A nanobody against bacterial shikimate kinase

The binder covers a surface of shikimate kinase made of short helices and glycine-rich loops, edged by a stretch carrying a proline and two arginines. All structures and effects here come from computation, and none has been measured experimentally.

Target sequence: MTIFLCGFMGCGKTTVGEILAKQLGLPLIDTDAYIVEQEGRSIPEIFAQEGEPYFRKVEAQAIRTLCTKNAVIACGGGAMLNPDSAAYARENGAVVLLNESFDTCYARIQGDTNRPIVQRSTKEELHQLFDQRAGIYRAHASHVVDGGVSPEQMAERVAAAVQ

Starting nanobody: QVQLQESGGGLVQPGGSLRLSCAASGFTDSIDLMGWFRQAPGKEREFVAASTRSTGRTNYADSVKGRFTISTDNAKNTVYLQMNSLNSGDTAVYYCAAALKRKYPDDYGNDYDYWGQGTQVTVSS

Modelled complex:
Amino acid sequence: MTIFLCGFMGCGKTTVGEILAKQLGLPLIDTDAYIVEQEGRSIPEIFAQEGEPYFRKVEAQAIRTLCTKNAVIACGGGAMLNPDSAAYARENGAVVLLNESFDTCYARIQGDTNRPIVQRSTKEELHQLFDQRAGIYRAHASHVVDGGVSPEQMAERVAAAVQ
Amino acid sequence: QVQLQESGGGLVQPGGSLRLSCAASGFTDSIDLMGWFRQAPGKEREFVAASTRSTGRTNYADSVKGRFTISTDNAKNTVYLQMNSLNSGDTAVYYCAAALKRKYPDDYGNDYDYWGQGTQVTVSS
């Protein structure tokens, strides 16, 4: 059983994913960490040396390979924007959107001063990006779990949805 | 590859000034954001200031607003940090950082892409 968690930055993929993985007795795998391991180089190095189209291709391939794992997968924010990757993941597992509000996501990311996108973007620009992606995530997900509850309750709801 | 080289650190008395420089070399055309972080002994690295090339926007940590000014020389791919009215709380290693321009920002790759080695600033009475 492969359960992919997707959603906007700050939606809680890692936190909910850790709880869910523990509840199900499965490992948690981060897609970016997996890509780093397979490529033997960091994400910034891949972008600088190869460019974003190459990274997106590697990301898409990682999704396909990760469908063979019995695990909870915390996806990079771009991973499930690819329609072919999402379709494959829905066919071979579950794609669960953690549907947190923009205000919740923004509150979480604005406190992280290490995030370049927060440093270069206004709140309104981030809201526009959130809205732009929300429709794509929802269309690509097999399940939508609404936020506004604790990470433990989110994990419980994800587990119930994928059964 | 991008390499970042800081300079301008040193010892200064309280109330004094320093100007830090960070020159970027390599594949610099893709850089969109350059900034400064600092790490005091026994503390976490903290954001200081950043400048976005594409918009001209600057952003500052509350602790340095009004005292520090970030500026750029895009022809030289260099960012500067003018630090005025320095006090002992400003003593730290100052790091330059750069983020590449991307068509779709990657949520997980949402850290600065490159870091310099750091330059020491010491404010002593």

Residues are numbered sequentially along each chain, without an antibody numbering scheme. At the start, the binder's CDR1 and CDR2 gather around target R120, while CDR3 reaches across to target F47, E52 and R133. Each variant is compared with the parent sequence, the best design so far.

1. D106->V in CDR3 lowers predicted affinity. The aspartate only grazes target G77, and the valine variant cannot be placed reliably, so the contacts leave the loss unexplained. The parent sequence stays.

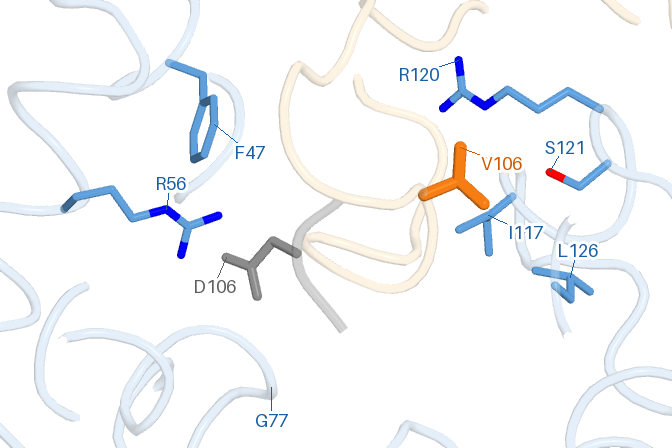
D106->V overlaid on the parent pose near target F47, R56 and G77, with the old side chain gray, the new one orange and target residues blue. Dashes in these pictures mark polar contacts in a single prediction; the discussion ignores those that don't recur across predictions.

2. With N110->E in CDR3, predicted affinity rises. The asparagine rests against target R115, whereas the glutamate lies against P116 and forms a salt bridge with R120. Binder Y114 also gains a hydrogen bond to the target's A48 backbone. A negative charge probably suits this arginine-rich stretch, and the mutation is carried forward.

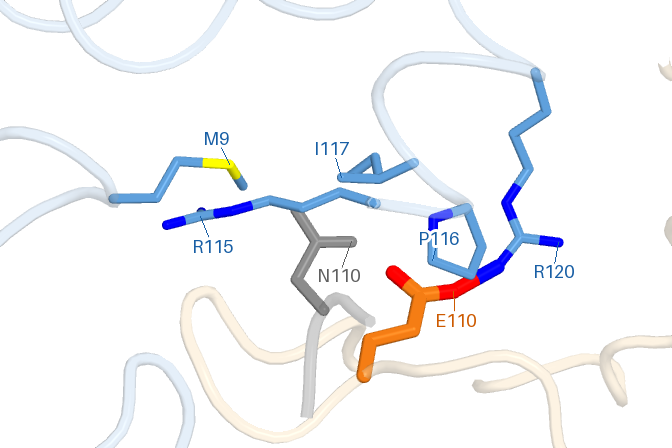
N110->E beside target R115, P116 and R120.

3. The CDR3 combination L100->F, D107->L and D111->R underperforms in silico. F100 extends the leucine's contact with target F47 to P44 and A48. L107 lies against target G77 and G78, but gives up the aspartate's salt bridge to K13 and hydrogen bond to the M9 backbone. Position 111, previously in faint contact, now pairs with target D112 but brings positive charge near R115. Binder Y104, Y112 and Y114 also lose hydrogen bonds. The polar losses may outweigh the new packing, though no single mutation can be blamed.

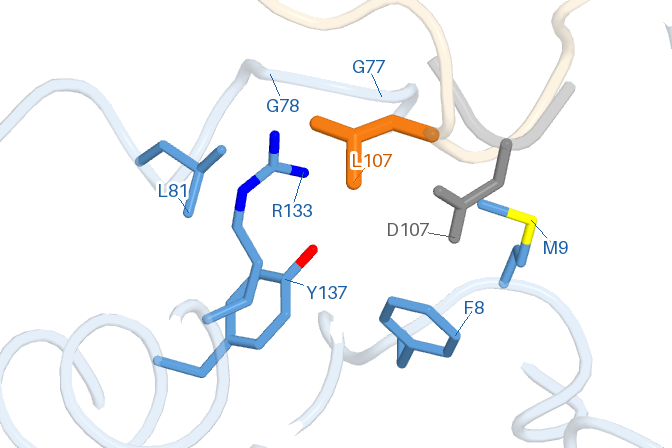
D107->L near target M9, G77 and G78.

4. K103->E in CDR3 leaves predicted affinity essentially unchanged. Both residues hydrogen-bond to target E52 through their own backbone, which may explain why reversing the charge matters so little. The parent sequence keeps its lysine.

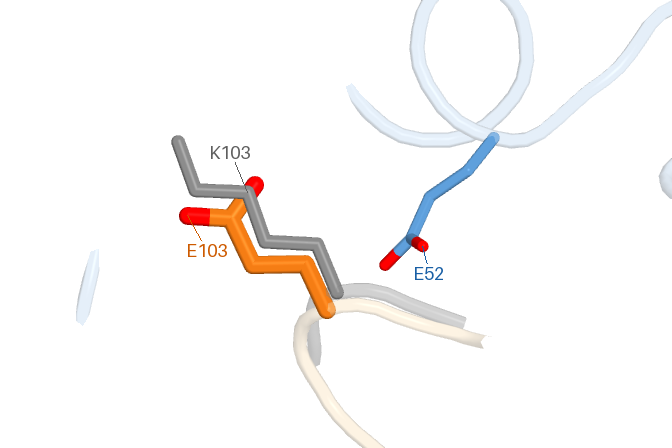
K103->E next to target E52.

5. Predicted affinity falls sharply with D107->W, and no reliable pose emerges. Tryptophan cannot reproduce the aspartate's salt bridge to target K13 and may be too bulky beside M9. As with leucine, removing the acid accompanies a loss.

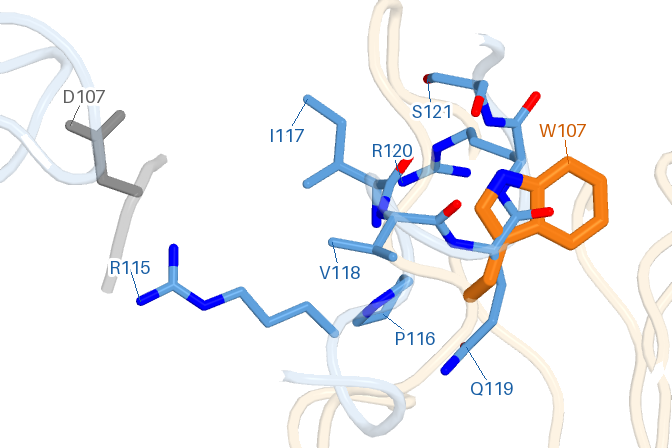
D107->W overlaid on the parent pose, with target R115 through S121 drawn.

6. Together, A99->W, K103->E and D106->V outperform the parent sequence in silico. W99, in CDR3, keeps the alanine's contact with target P116 and also reaches R120. E103 retains the backbone hydrogen bond to target E52 and adds one to R133. In the parent, D106 pairs with target R56 but sits near the like charges of D32 and E59; valine instead nestles against I43, F47 and F55. Binder E110 loses its bridge to R120. Better hydrophobic packing plausibly explains the gain, but the credit cannot be divided, and valine's earlier loss suggests that context matters. All three are carried forward.

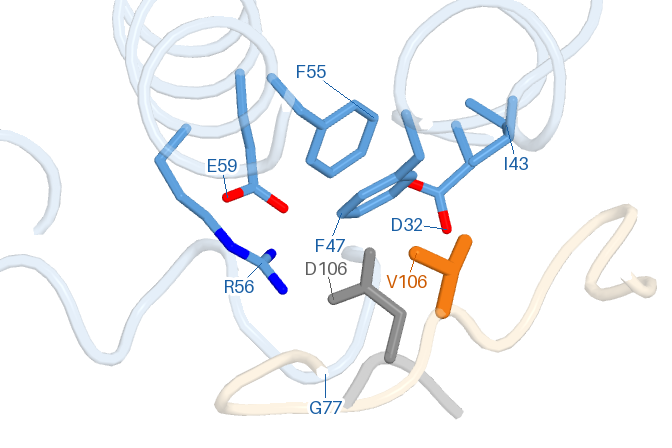
D106->V among target I43, F47, F55 and R56.

7. L33->T in CDR1 underperforms by a wide margin in silico. Leucine lies against target P116 and R120, while the shorter threonine only brushes R120. Binder P105 also loses its packing against target I117. The site probably needs leucine's nonpolar reach.

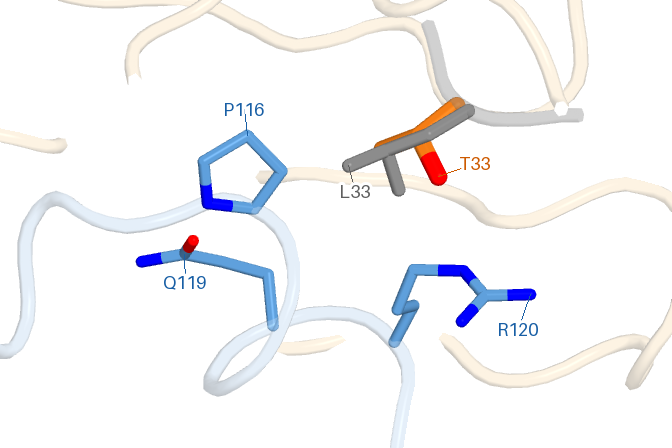
L33->T facing target P116, Q119 and R120.

8. For T52->G in CDR2, predicted affinity holds about level. Glycine gives up the threonine's contact with target R120, and binder D107 loses a hydrogen bond to the G77 backbone. Meanwhile, binder W99 gains target I117 and E110 pairs with R115, perhaps compensating. The parent sequence is retained.

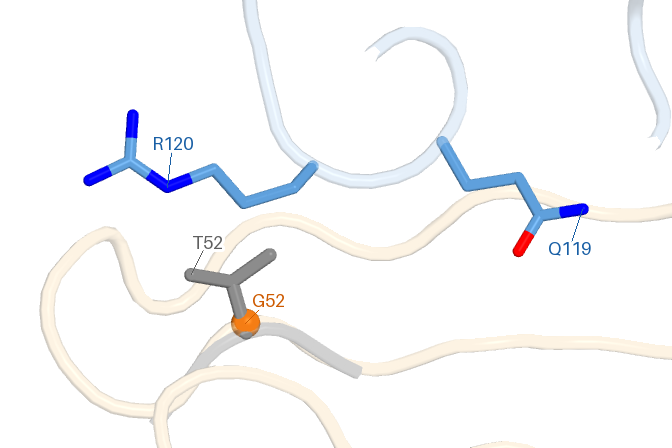
T52->G near target Q119 and R120.

9. L33->E brings a steep fall in predicted affinity, leaving no dependable pose. An acid might seem a natural partner for target R120, but the leucine also covers P116, where burying a charge would likely be costly.

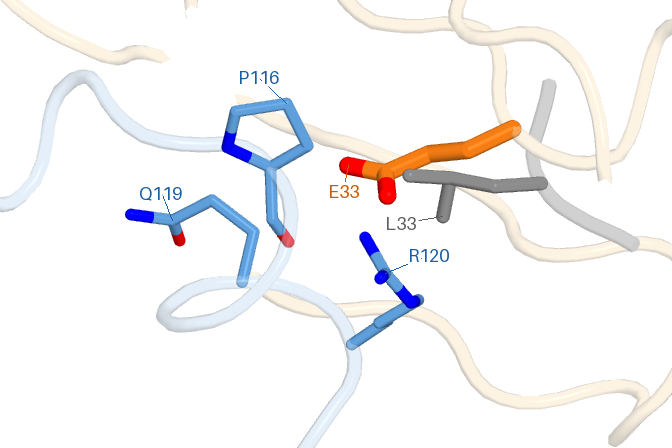
L33->E beside target P116, Q119 and R120.

10. Combining W99->A, Y112->G and Y114->L in CDR3 greatly lowers predicted affinity. A99 touches target P116 and I117 but no longer reaches R120. G112 loses the tyrosine's packing against P116 and hydrogen bond to Q119, and L114 exchanges a hydrogen bond to the A48 backbone for contact with P44. The binder shifts position. The aromatic side chains may jointly steady it, but their separate contributions are unresolved.

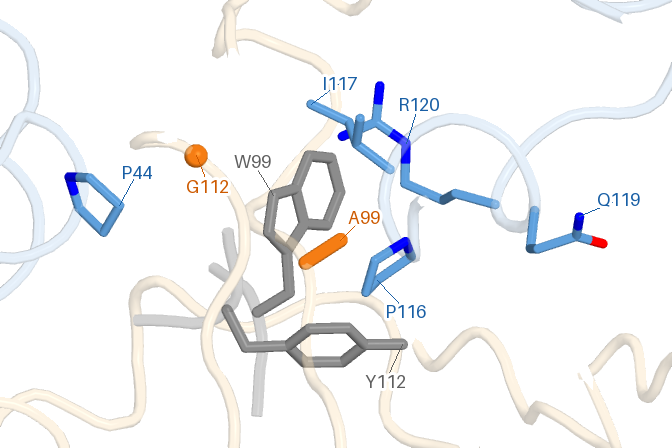
W99->A and Y112->G near target P44, P116, Q119 and R120.

11. The CDR2 mutation S54->R outperforms the parent sequence in silico. Serine only skims target R120, and arginine makes no persistent target contact, so the site itself offers no explanation. Elsewhere, binder D32, R57 and W99 gain packing against target R120, S121 and I117 respectively, while D107 loses its bonds to K13 and G77. The benefit may be indirect, and R54 joins the parent sequence.

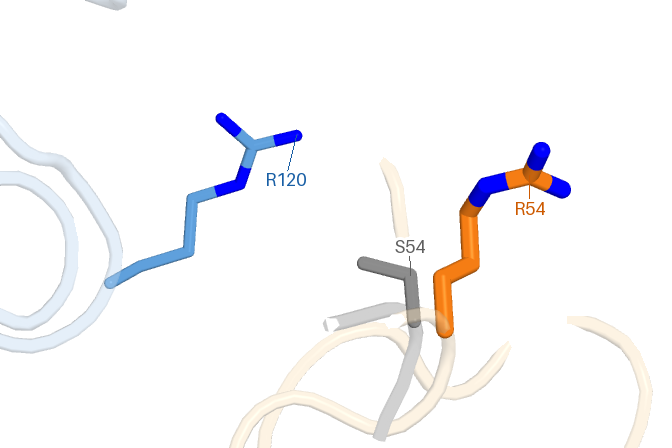
S54->R near target R120.

12. With L33->S, predicted affinity drops heavily and the binder finds no convincing pose. Small, polar serine presumably cannot cover target P116 and R120 as leucine does, consistent with the threonine and glutamate results.

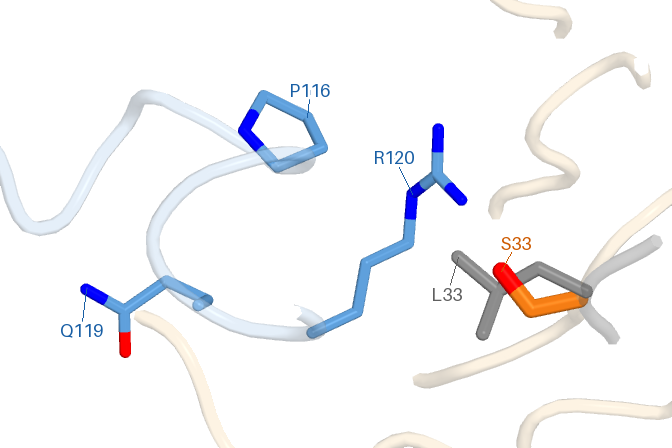
L33->S alongside target P116, Q119 and R120.

13. The variant with T52->D, R102->F and Y104->L severely underperforms in silico and has no reliable pose. In the parent, T52 touches target R120, and R102 of CDR3 touches target F47. Y104 sits among target F8, G77, G78, L81, L129 and R133 and hydrogen-bonds to Y137. Leucine lacks both its ring and its hydroxyl, making this mutation a likely contributor, though it is not tested alone.

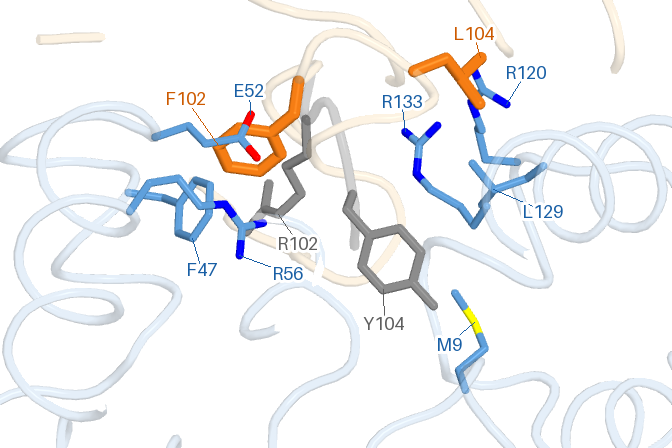
Y104->L and R102->F overlaid on the parent pose near target F47, L129 and R133.

14. Predicted affinity falls far when L33->N accompanies the CDR2 mutations A50->Y and R57->Y, and no pose is dependable. The parent's A50 hardly reaches target Q119, while R57 hydrogen-bonds to the R120 backbone and lies along S121 and T122. The tyrosines may crowd this edge, but another polar replacement for L33 could account for the loss by itself.

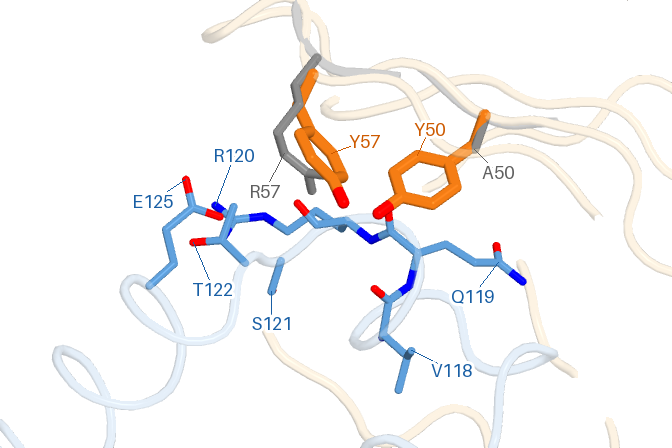
R57->Y and A50->Y overlaid on the parent pose beside target Q119, R120, S121 and T122.

15. D32->Q in CDR1, with R57->P and D107->E, strongly underperforms in silico, again without a trustworthy pose. Glutamine cannot keep binder D32's salt bridge to target R120, and proline cannot donate R57's hydrogen bond. Glutamate preserves the charge of D107, now paired with target R115, but is longer. Any of these could contribute.

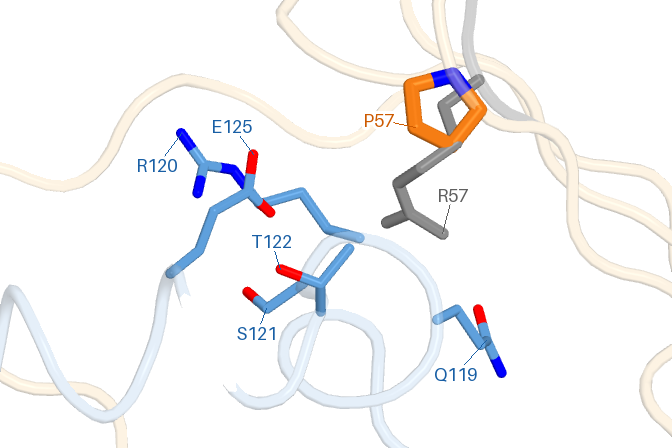
R57->P overlaid on the parent pose near target R120, S121 and T122.

16. W99->A, R102->Y and E110->N together cause a large fall in predicted affinity. A99 keeps target P116 but loses I117 and R120. N110 still touches target R115 but lacks the glutamate's salt bridge. The pose shifts: position 102 moves from target F47 to I117 and R120, and binder E103 and Y104 lose their backbone bonds to E52. The loss fits the earlier benefit of E110, though all three mutations may share in it.

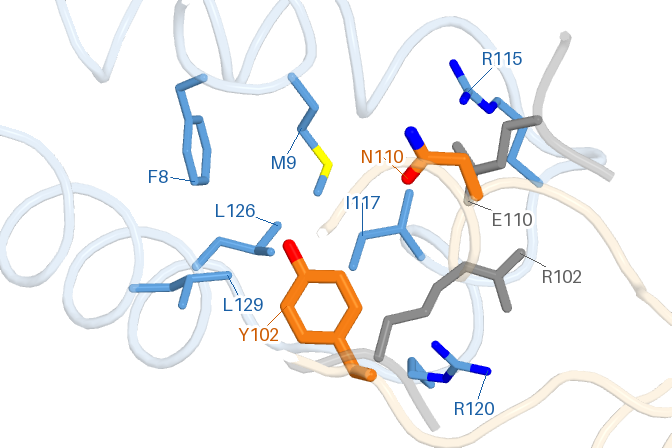
E110->N and R102->Y near target R115, I117 and R120, with the parent overlaid on the variant's pose.

The best design is variant 11, which carries S54->R, A99->W, K103->E, D106->V and N110->E. It far outperforms the starting nanobody in silico, and its interface is modelled with confidence.

Final sequence: QVQLQESGGGLVQPGGSLRLSCAASGFTDSIDLMGWFRQAPGKEREFVAASTRRTGRTNYADSVKGRFTISTDNAKNTVYLQMNSLNSGDTAVYYCAAWLKREYPVDYGEDYDYWGQGTQVTVSS

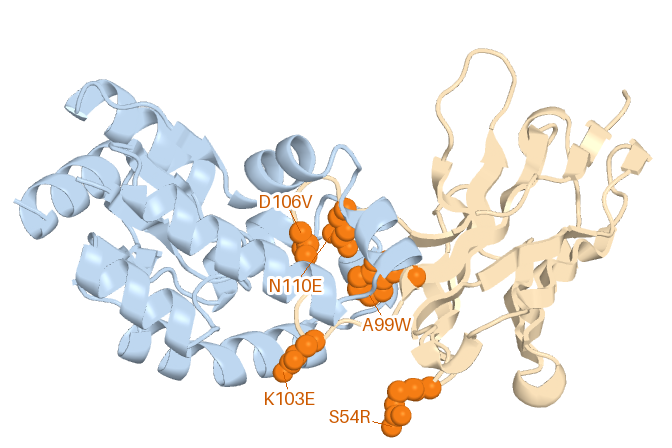
The final complex, with the target pale blue, the binder pale orange and side chains that differ from the start as orange spheres.

Against this target, the predictions favor nonpolar cover for P116 and R120, with acids alongside to meet the arginines. The clearest single-mutation evidence supports leucine at binder position 33, glutamate at 110 and keeping aspartate at 107. Combined mutations support tryptophan at 99, valine at 106 against target I43, F47 and F55, and the tyrosines at 104, 112 and 114. Binder D32 and R57, which hold target R120, have similarly indirect support. Arginine is favored at 54 for unclear reasons, while 52 tolerates glycine and 103 accepts either charge. The predictions argue against polar or charged residues at 33, large hydrophobic residues at 107, and stripping aromatic side chains from CDR3.